# Editing a minibinder against a HicA family toxin

The target is a HicA family addiction module toxin from Lactobacillaceae.

Target sequence: MVEYNFKKLSKMAKTKGFEVVRIKGSHHQFLNKTTRELVTIPNHGNNPIAKGTAQKIIKALGYK

Starting binder sequence: SYEEKLKEAASLLSRLLGMSEKKAEAILKKQGDDGEFLINVVAINLKGAEEEGESEAEVEKMVRKTLKSNPKLMKAFAEVAKAQ

A model of the two together, with the target as the first chain:
Amino acid sequence: MVEYNFKKLSKMAKTKGFEVVRIKGSHHQFLNKTTRELVTIPNHGNNPIAKGTAQKIIKALGYK
Amino acid sequence: SYEEKLKEAASLLSRLLGMSEKKAEAILKKQGDDGEFLINVVAINLKGAEEEGESEAEVEKMVRKTLKSNPKLMKAFAEVAKAQ
Repeated sequence: MVEYNFKKLSKMAKTKGFEVVRIKGSHHQFLNKTTRELVTIPNHGNNPIAKGTAQKIIKALGYK
Repeated sequence: SYEEKLKEAASLLSRLLGMSEKKAEAILKKQGDDGEFLINVVAINLKGAEEEGESEAEVEKMVRKTLKSNPKLMKAFAEVAKAQ
């Protein structure tokens, strides 16, 4: 089973054209340069992000 | 609006980089999509800082990070600083 952490989701975001634009605590806001969509990814270090939350983020980034 | 965000970004960049607001505005307009991205970074962070009661210093920190990750933007502003 694939687990997602901040590092993996951040890399996936950058691949889709997102770049971090604001950091508030653990919450990193990513803005897509082309579409101007804004997606928040929690940074729990190397700890996995909950599977349901990760799937919602992946969908918001445009992978599904 | 775009004009309001542009003026906010130009005002902050003027203070941050030590140039006139008019020059900062002109540079932002000239950079096309990269300039628009920076304008949005400033707008998002100013709104977030207002909502959280944060100082403008936190906004400036994020703007500097954006400039470091966007070499064309950094070069454009650096060239104005050299052009005395």

All structures and binding changes here come from computed predictions of the interface, not from measurements.

## Glutamate 60 to isoleucine, serine 69 to alanine

Are these binder edits a good or bad idea? Good: predicted affinity rises, and this mutant becomes the running best. The contacts do not explain why. Before and after, position 60 has no stable partner and position 69 only grazes target Glu19.

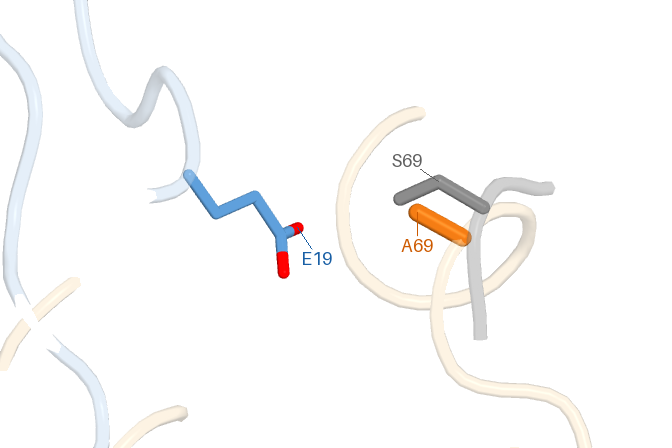
Serine 69 to alanine near target Glu19, with the old side chain gray, the new one orange and the target blue. The close-ups each come from a single predicted structure, whose polar contacts are dashed; the discussion ignores those that don't recur across predictions.

## Asparagine 45 to isoleucine, glycine 48 to glutamine

What is the effect on binding? Very unfavourable: predicted binding suffers badly, and no reliable pose emerges. Isoleucine cannot reproduce Asn45's side-chain hydrogen bonding, which likely supplies its link to target Val21's backbone. Glutamine may crowd the spot where Gly48's backbone bonds to target Arg22.

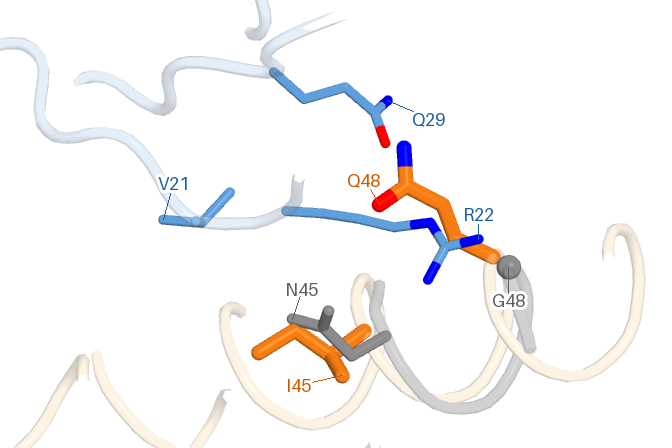
Both edits laid onto the earlier pose, beside target Val21, Arg22 and Gln29.

## Aspartate 34, glutamate 52 and asparagine 70 to tyrosine, glutamate 54 to aspartate

True or false: this mutant and the running best bind about equally? False; it is predicted to bind far worse, with uncertain placement. The tyrosines replace salt bridges to target Lys33 and Lys24 and hydrogen bonds to Glu19 and Lys33, probably removing too many polar anchors.

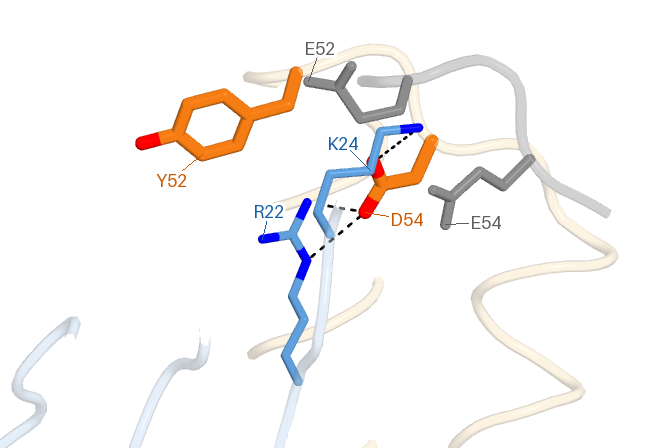
Glutamate 54 to aspartate and glutamate 52 to tyrosine, near target Arg22 and Lys24.

## Phenylalanine 37 to tyrosine, glutamate 52 to aspartate, leucine 67 to methionine, alanine 76 to arginine

Would these edits strengthen the grip? Yes, modelled binding strengthens, and all four carry forward. Tyr37 keeps a ring against target Leu31 and Lys33 while adding a hydrogen bond to Glu19. Asp52 pairs with target Arg22 as well as Lys24, and Arg76 gains a salt bridge to target Glu19. Met67 makes no lasting contact. The new polar links plausibly help, though no edit can be credited alone.

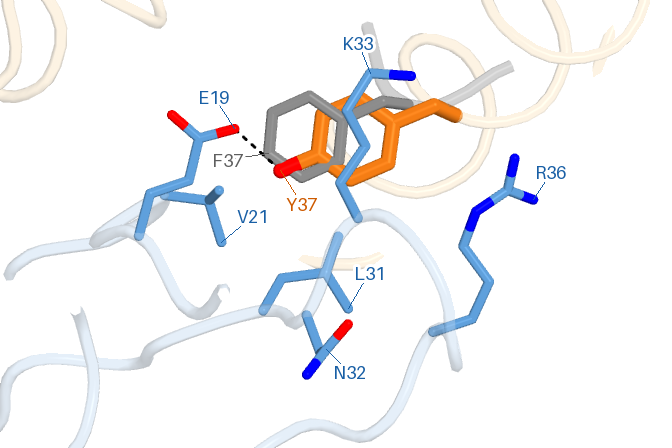
Phenylalanine 37 to tyrosine among target Glu19, Val21, Leu31, Asn32, Lys33 and Arg36.

## Tyrosine 37 to glutamine, glycine 48 to serine, glutamate 54 to histidine

Does binding improve on the running best? No, predicted binding declines steeply, leaving no trustworthy pose. Likely costs include the ring lying against target Leu31, Lys33 and Arg36, and Glu54's salt bridge to target Lys24.

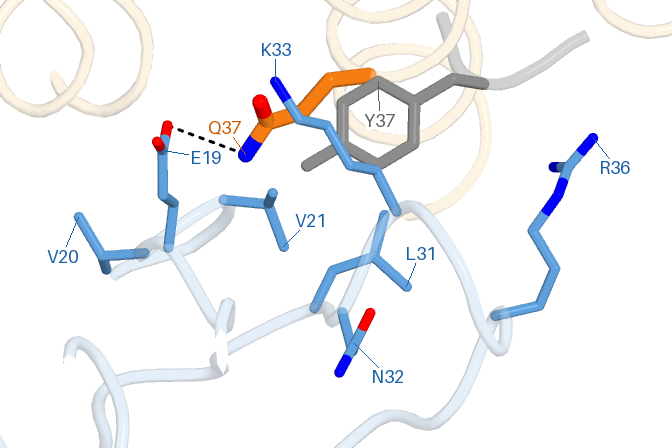
Tyrosine 37 to glutamine among target Glu19, Val20, Val21, Leu31, Asn32, Lys33 and Arg36.

## Tyrosine 37 to serine, asparagine 45 and arginine 76 to glutamate, lysine 72 to arginine

How would the interaction change? It is expected to weaken greatly, and the binder cannot be placed reliably. Serine lacks Tyr37's broad packing surface, while reversing the charge at 76 may turn attraction to target Glu19 into repulsion.

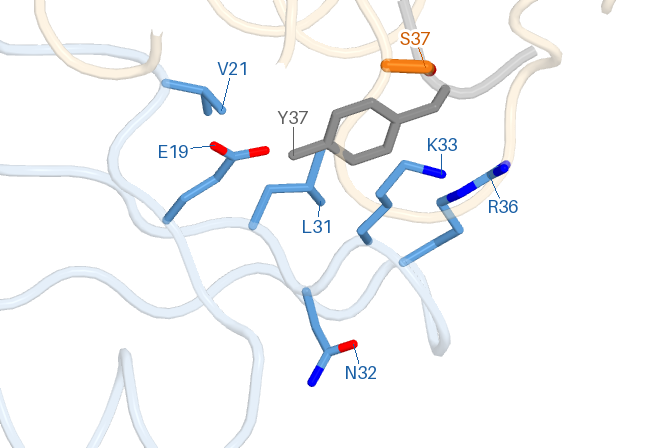
Tyrosine 37 to serine laid onto the earlier pose, near target Glu19, Leu31, Lys33 and Arg36.

## Methionine 62 to glutamine, lysine 72 to glutamate

Good idea or bad? Good: computed affinity rises, making this the running best. Glu72 gains a salt bridge to target Lys33, despite sitting near the like-charged Glu19. Gln62 only brushes target Arg22, Ile23 and Lys24, whereas methionine rests against Lys24. Either edit could be responsible.

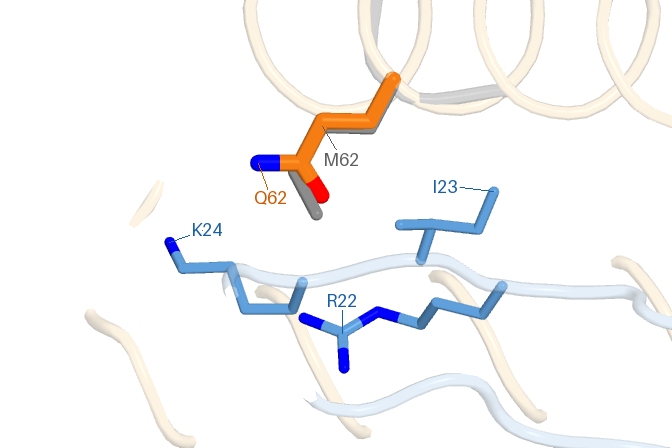
Methionine 62 to glutamine beside target Arg22, Ile23 and Lys24.

## Asparagine 40 to alanine, glutamates 72 and 79 to lysine

How would you characterise the effect? Favourable: predicted binding improves, and this mutant takes over as the running best. Restoring Lys72 gives up the bridge to target Lys33 but may relieve repulsion from Glu19. Ala40 and Lys79 have no stable partners, while binder Ile44 and Thr66 gain packing against target Arg22.

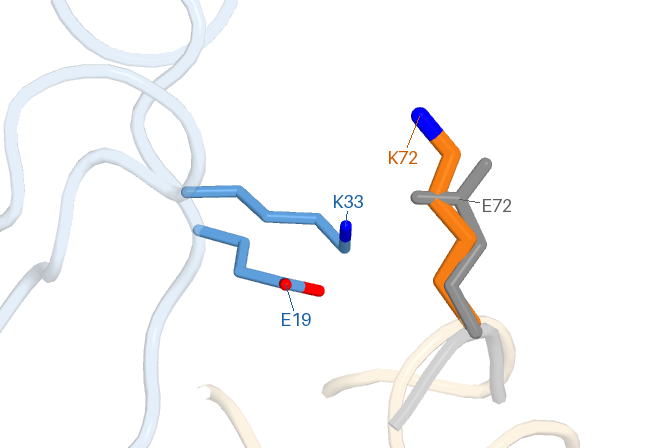
Glutamate 72 to lysine near target Glu19 and Lys33.

## Tyrosine 37 to arginine, glycine 48 to glutamate

This mutant roughly matches the running best: true or false? False; modelled binding is far worse. Arg37 forms a salt bridge with target Glu19 but loses the packing against Leu31 and Arg36. Glu48 touches target Arg22 without glycine's backbone hydrogen bond. The new charge pair apparently cannot repay those losses.

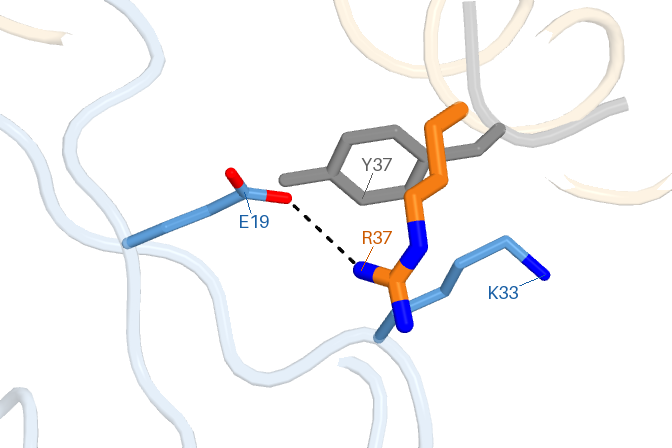
Tyrosine 37 to arginine near target Glu19 and Lys33, with the old binder laid onto the new pose.

## Asparagine 45 to tryptophan, alanine 49 to isoleucine

Would this pair tighten the binder's hold? No, the predicted grip weakens. Trp45 retains asparagine's contacts, but Ile44 loses target Val21 and Gly48 loses its bond to target Arg22. The added bulk may keep this helix from seating closely.

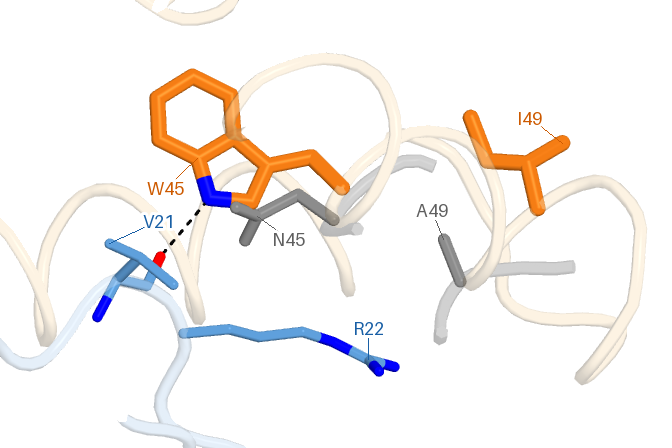
Asparagine 45 to tryptophan and alanine 49 to isoleucine, beside target Val21 and Arg22.

## Aspartate 52 to asparagine, leucine 73 to isoleucine, arginine 76 to alanine

Compared with the running best, is binding better? No, it falls sharply in the prediction. Neutralising positions 52 and 76 removes salt bridges to target Arg22, Lys24 and Glu19, and binder Tyr37 also lets go of Glu19. Ile73's new contact with target Val21 seems a poor substitute.

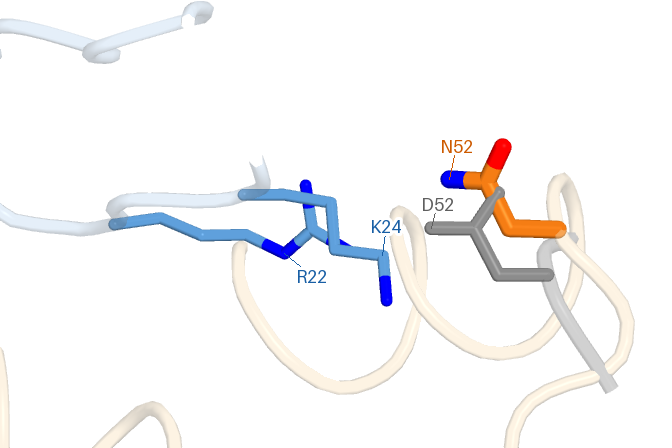
Aspartate 52 to asparagine near target Arg22 and Lys24.

## Isoleucine 44 to histidine, alanine 49 to tryptophan, threonine 66 to glutamine, asparagine 70 to arginine

What would happen to the interaction? It is predicted to weaken drastically, with no dependable pose. Histidine probably fits poorly where Ile44 meets target Val21, Leu31 and Leu38. Longer residues at 66 and 70 may also break hydrogen bonds to the target backbone at Ile23 and Val20.

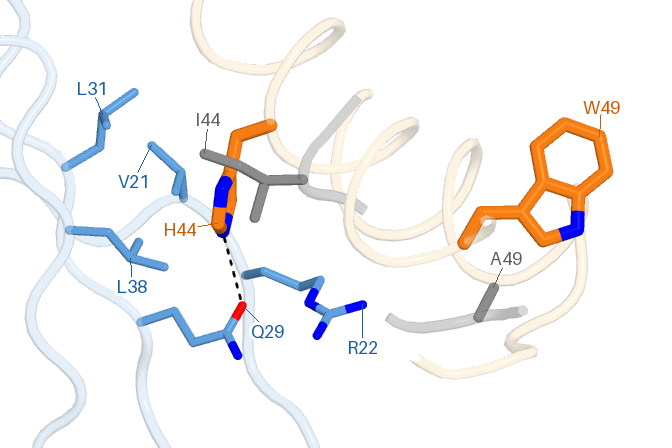
Isoleucine 44 to histidine and alanine 49 to tryptophan, near target Val21, Arg22, Gln29, Leu31 and Leu38.

## Isoleucine 44 to lysine, asparagine 45 to glutamine

Is this pair a good or bad idea? Bad; predicted affinity drops a long way. Lys44 keeps target Leu31 but loses Val21, Arg22 and Leu38, suggesting that charge ill suits this largely hydrophobic patch. Gln45 preserves the backbone hydrogen bond but no longer leans on target Arg22.

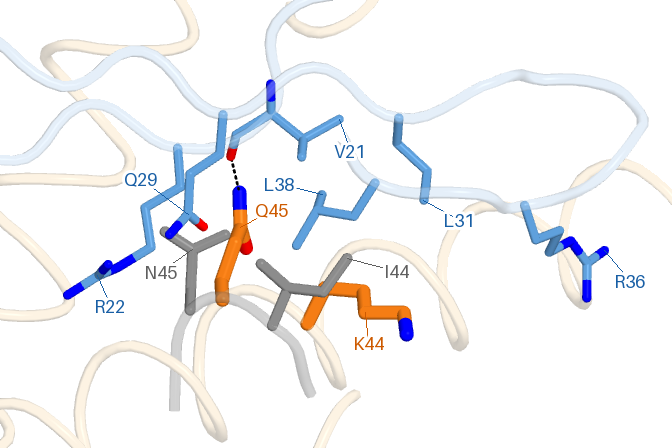
Isoleucine 44 to lysine and asparagine 45 to glutamine, near target Val21, Arg22, Leu31 and Leu38.

## Tyrosine 37 to glutamine, valine 41 to serine, isoleucine 44 to tryptophan, glutamine 62 to tyrosine

What effect do these edits have? A strongly unfavourable one on computed binding, with the pose unresolved. Binder Tyr37, Val41 and Ile44 together cover target Val21, Leu31 and Leu38. Two polar replacements and a bulky ring probably spoil that fit.

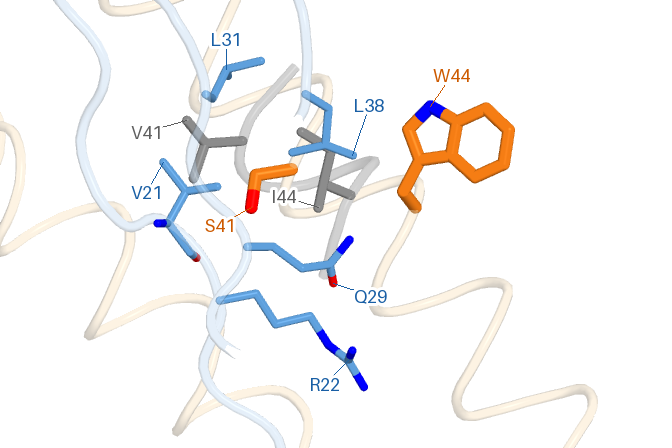
Isoleucine 44 to tryptophan and valine 41 to serine laid onto the earlier pose, near target Val21, Arg22, Leu31 and Leu38.

## Glutamate 54 to aspartate, leucine 73 to arginine

True or false: binding stays level with the running best? False; it is predicted to be worse. Asp54 bridges target Arg22 as well as Lys24, and Arg73 pairs with target Glu19. However, Tyr37 loses its hydrogen bond to that glutamate and its packing against target Leu31, perhaps because the new arginine competes with it.

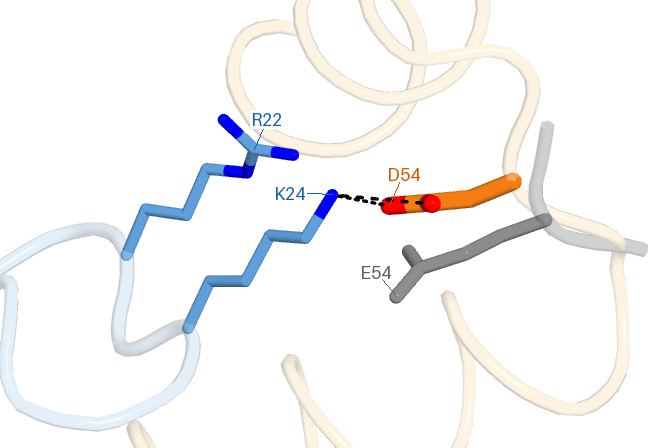
Glutamate 54 to aspartate near target Arg22 and Lys24.

## Aspartate 33 to tyrosine, valine 41 to leucine, aspartate 52 to glutamate

Would this mutant grip more firmly? No, its modelled grip is much weaker. Binder Tyr33 forfeits aspartate's salt bridges to target Lys33 and Arg36. Leu41 and Glu52 keep their partners, but Tyr37 shifts from target Leu31 and Arg36 toward Val21. Both the lost charge and that shift may contribute.

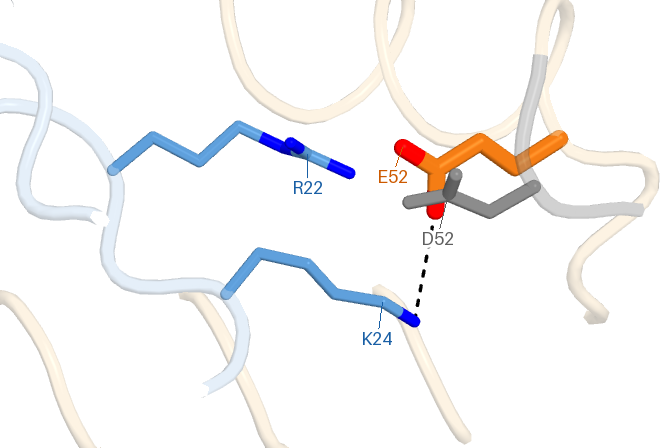
Aspartate 52 to glutamate near target Arg22 and Lys24.

## Glutamate 54 to aspartate, leucine 73 to tyrosine, arginine 76 to histidine

Is this an improvement over the running best? No, predicted binding declines heavily. His76 loses arginine's bridge to target Glu19, which Tyr73 merely skims, and binder Asp33 parts from target Arg36. Asp54's added pairing with target Arg22 apparently cannot compensate.

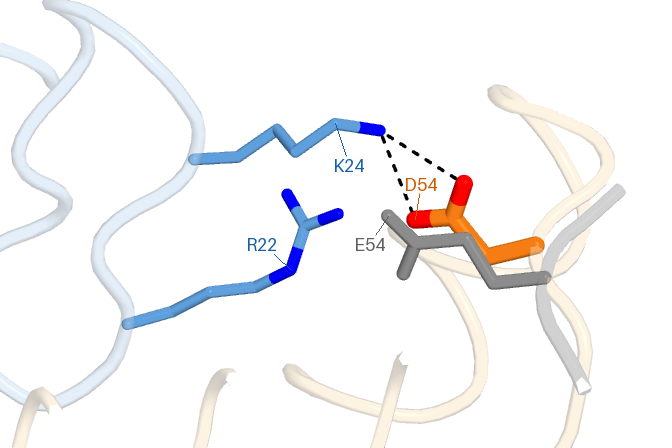
Glutamate 54 to aspartate beside target Arg22 and Lys24.

## The overall best design

The eighth mutant, which builds on the first, fourth and seventh, is predicted to bind far better than the starting design.

Its sequence: SYEEKLKEAASLLSRLLGMSEKKAEAILKKQGDDGEYLIAVVAINLKGAEEDGESEAEVIKQVRKTMKANPKLMKRFAKVAKAQ

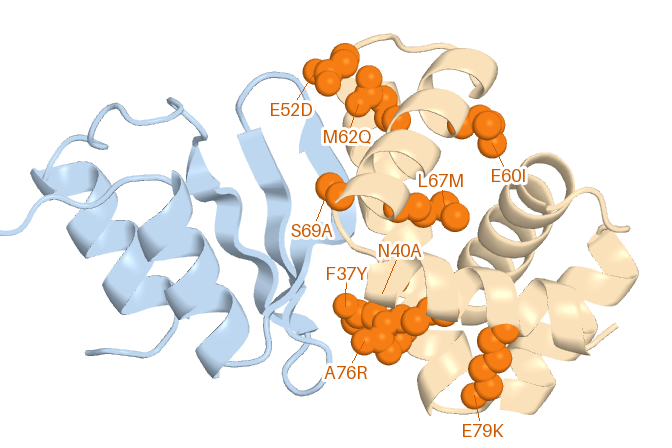
The final complex, with the target pale blue, the binder pale orange and side chains that differ from the start as orange spheres.

## What this target wants

The predictions favour a helix laid against the target's strands, with compact hydrophobic residues at binder positions 41 and 44 covering the patch formed by target Val21, Leu31 and Leu38. At 37 they favour tyrosine, which combines ring packing with a hydrogen bond to target Glu19. Binder Asn45, Thr66 and Asn70 offer modest polar side chains to the target backbone, while Gly48 appears to leave room for target Arg22.

Around this core, the predictions favour complementary charges: binder acids at 33 and 34 near target Lys33 and Arg36, acids at 52 and 54 near target Arg22 and Lys24, and arginine at 76 for target Glu19.

Every mutant combines edits, so these preferences remain inferences. They argue against removing the ring at 37, adding charge or bulk at 44, enlarging 45 or 48, and trading established packing and hydrogen bonds for an extra salt bridge.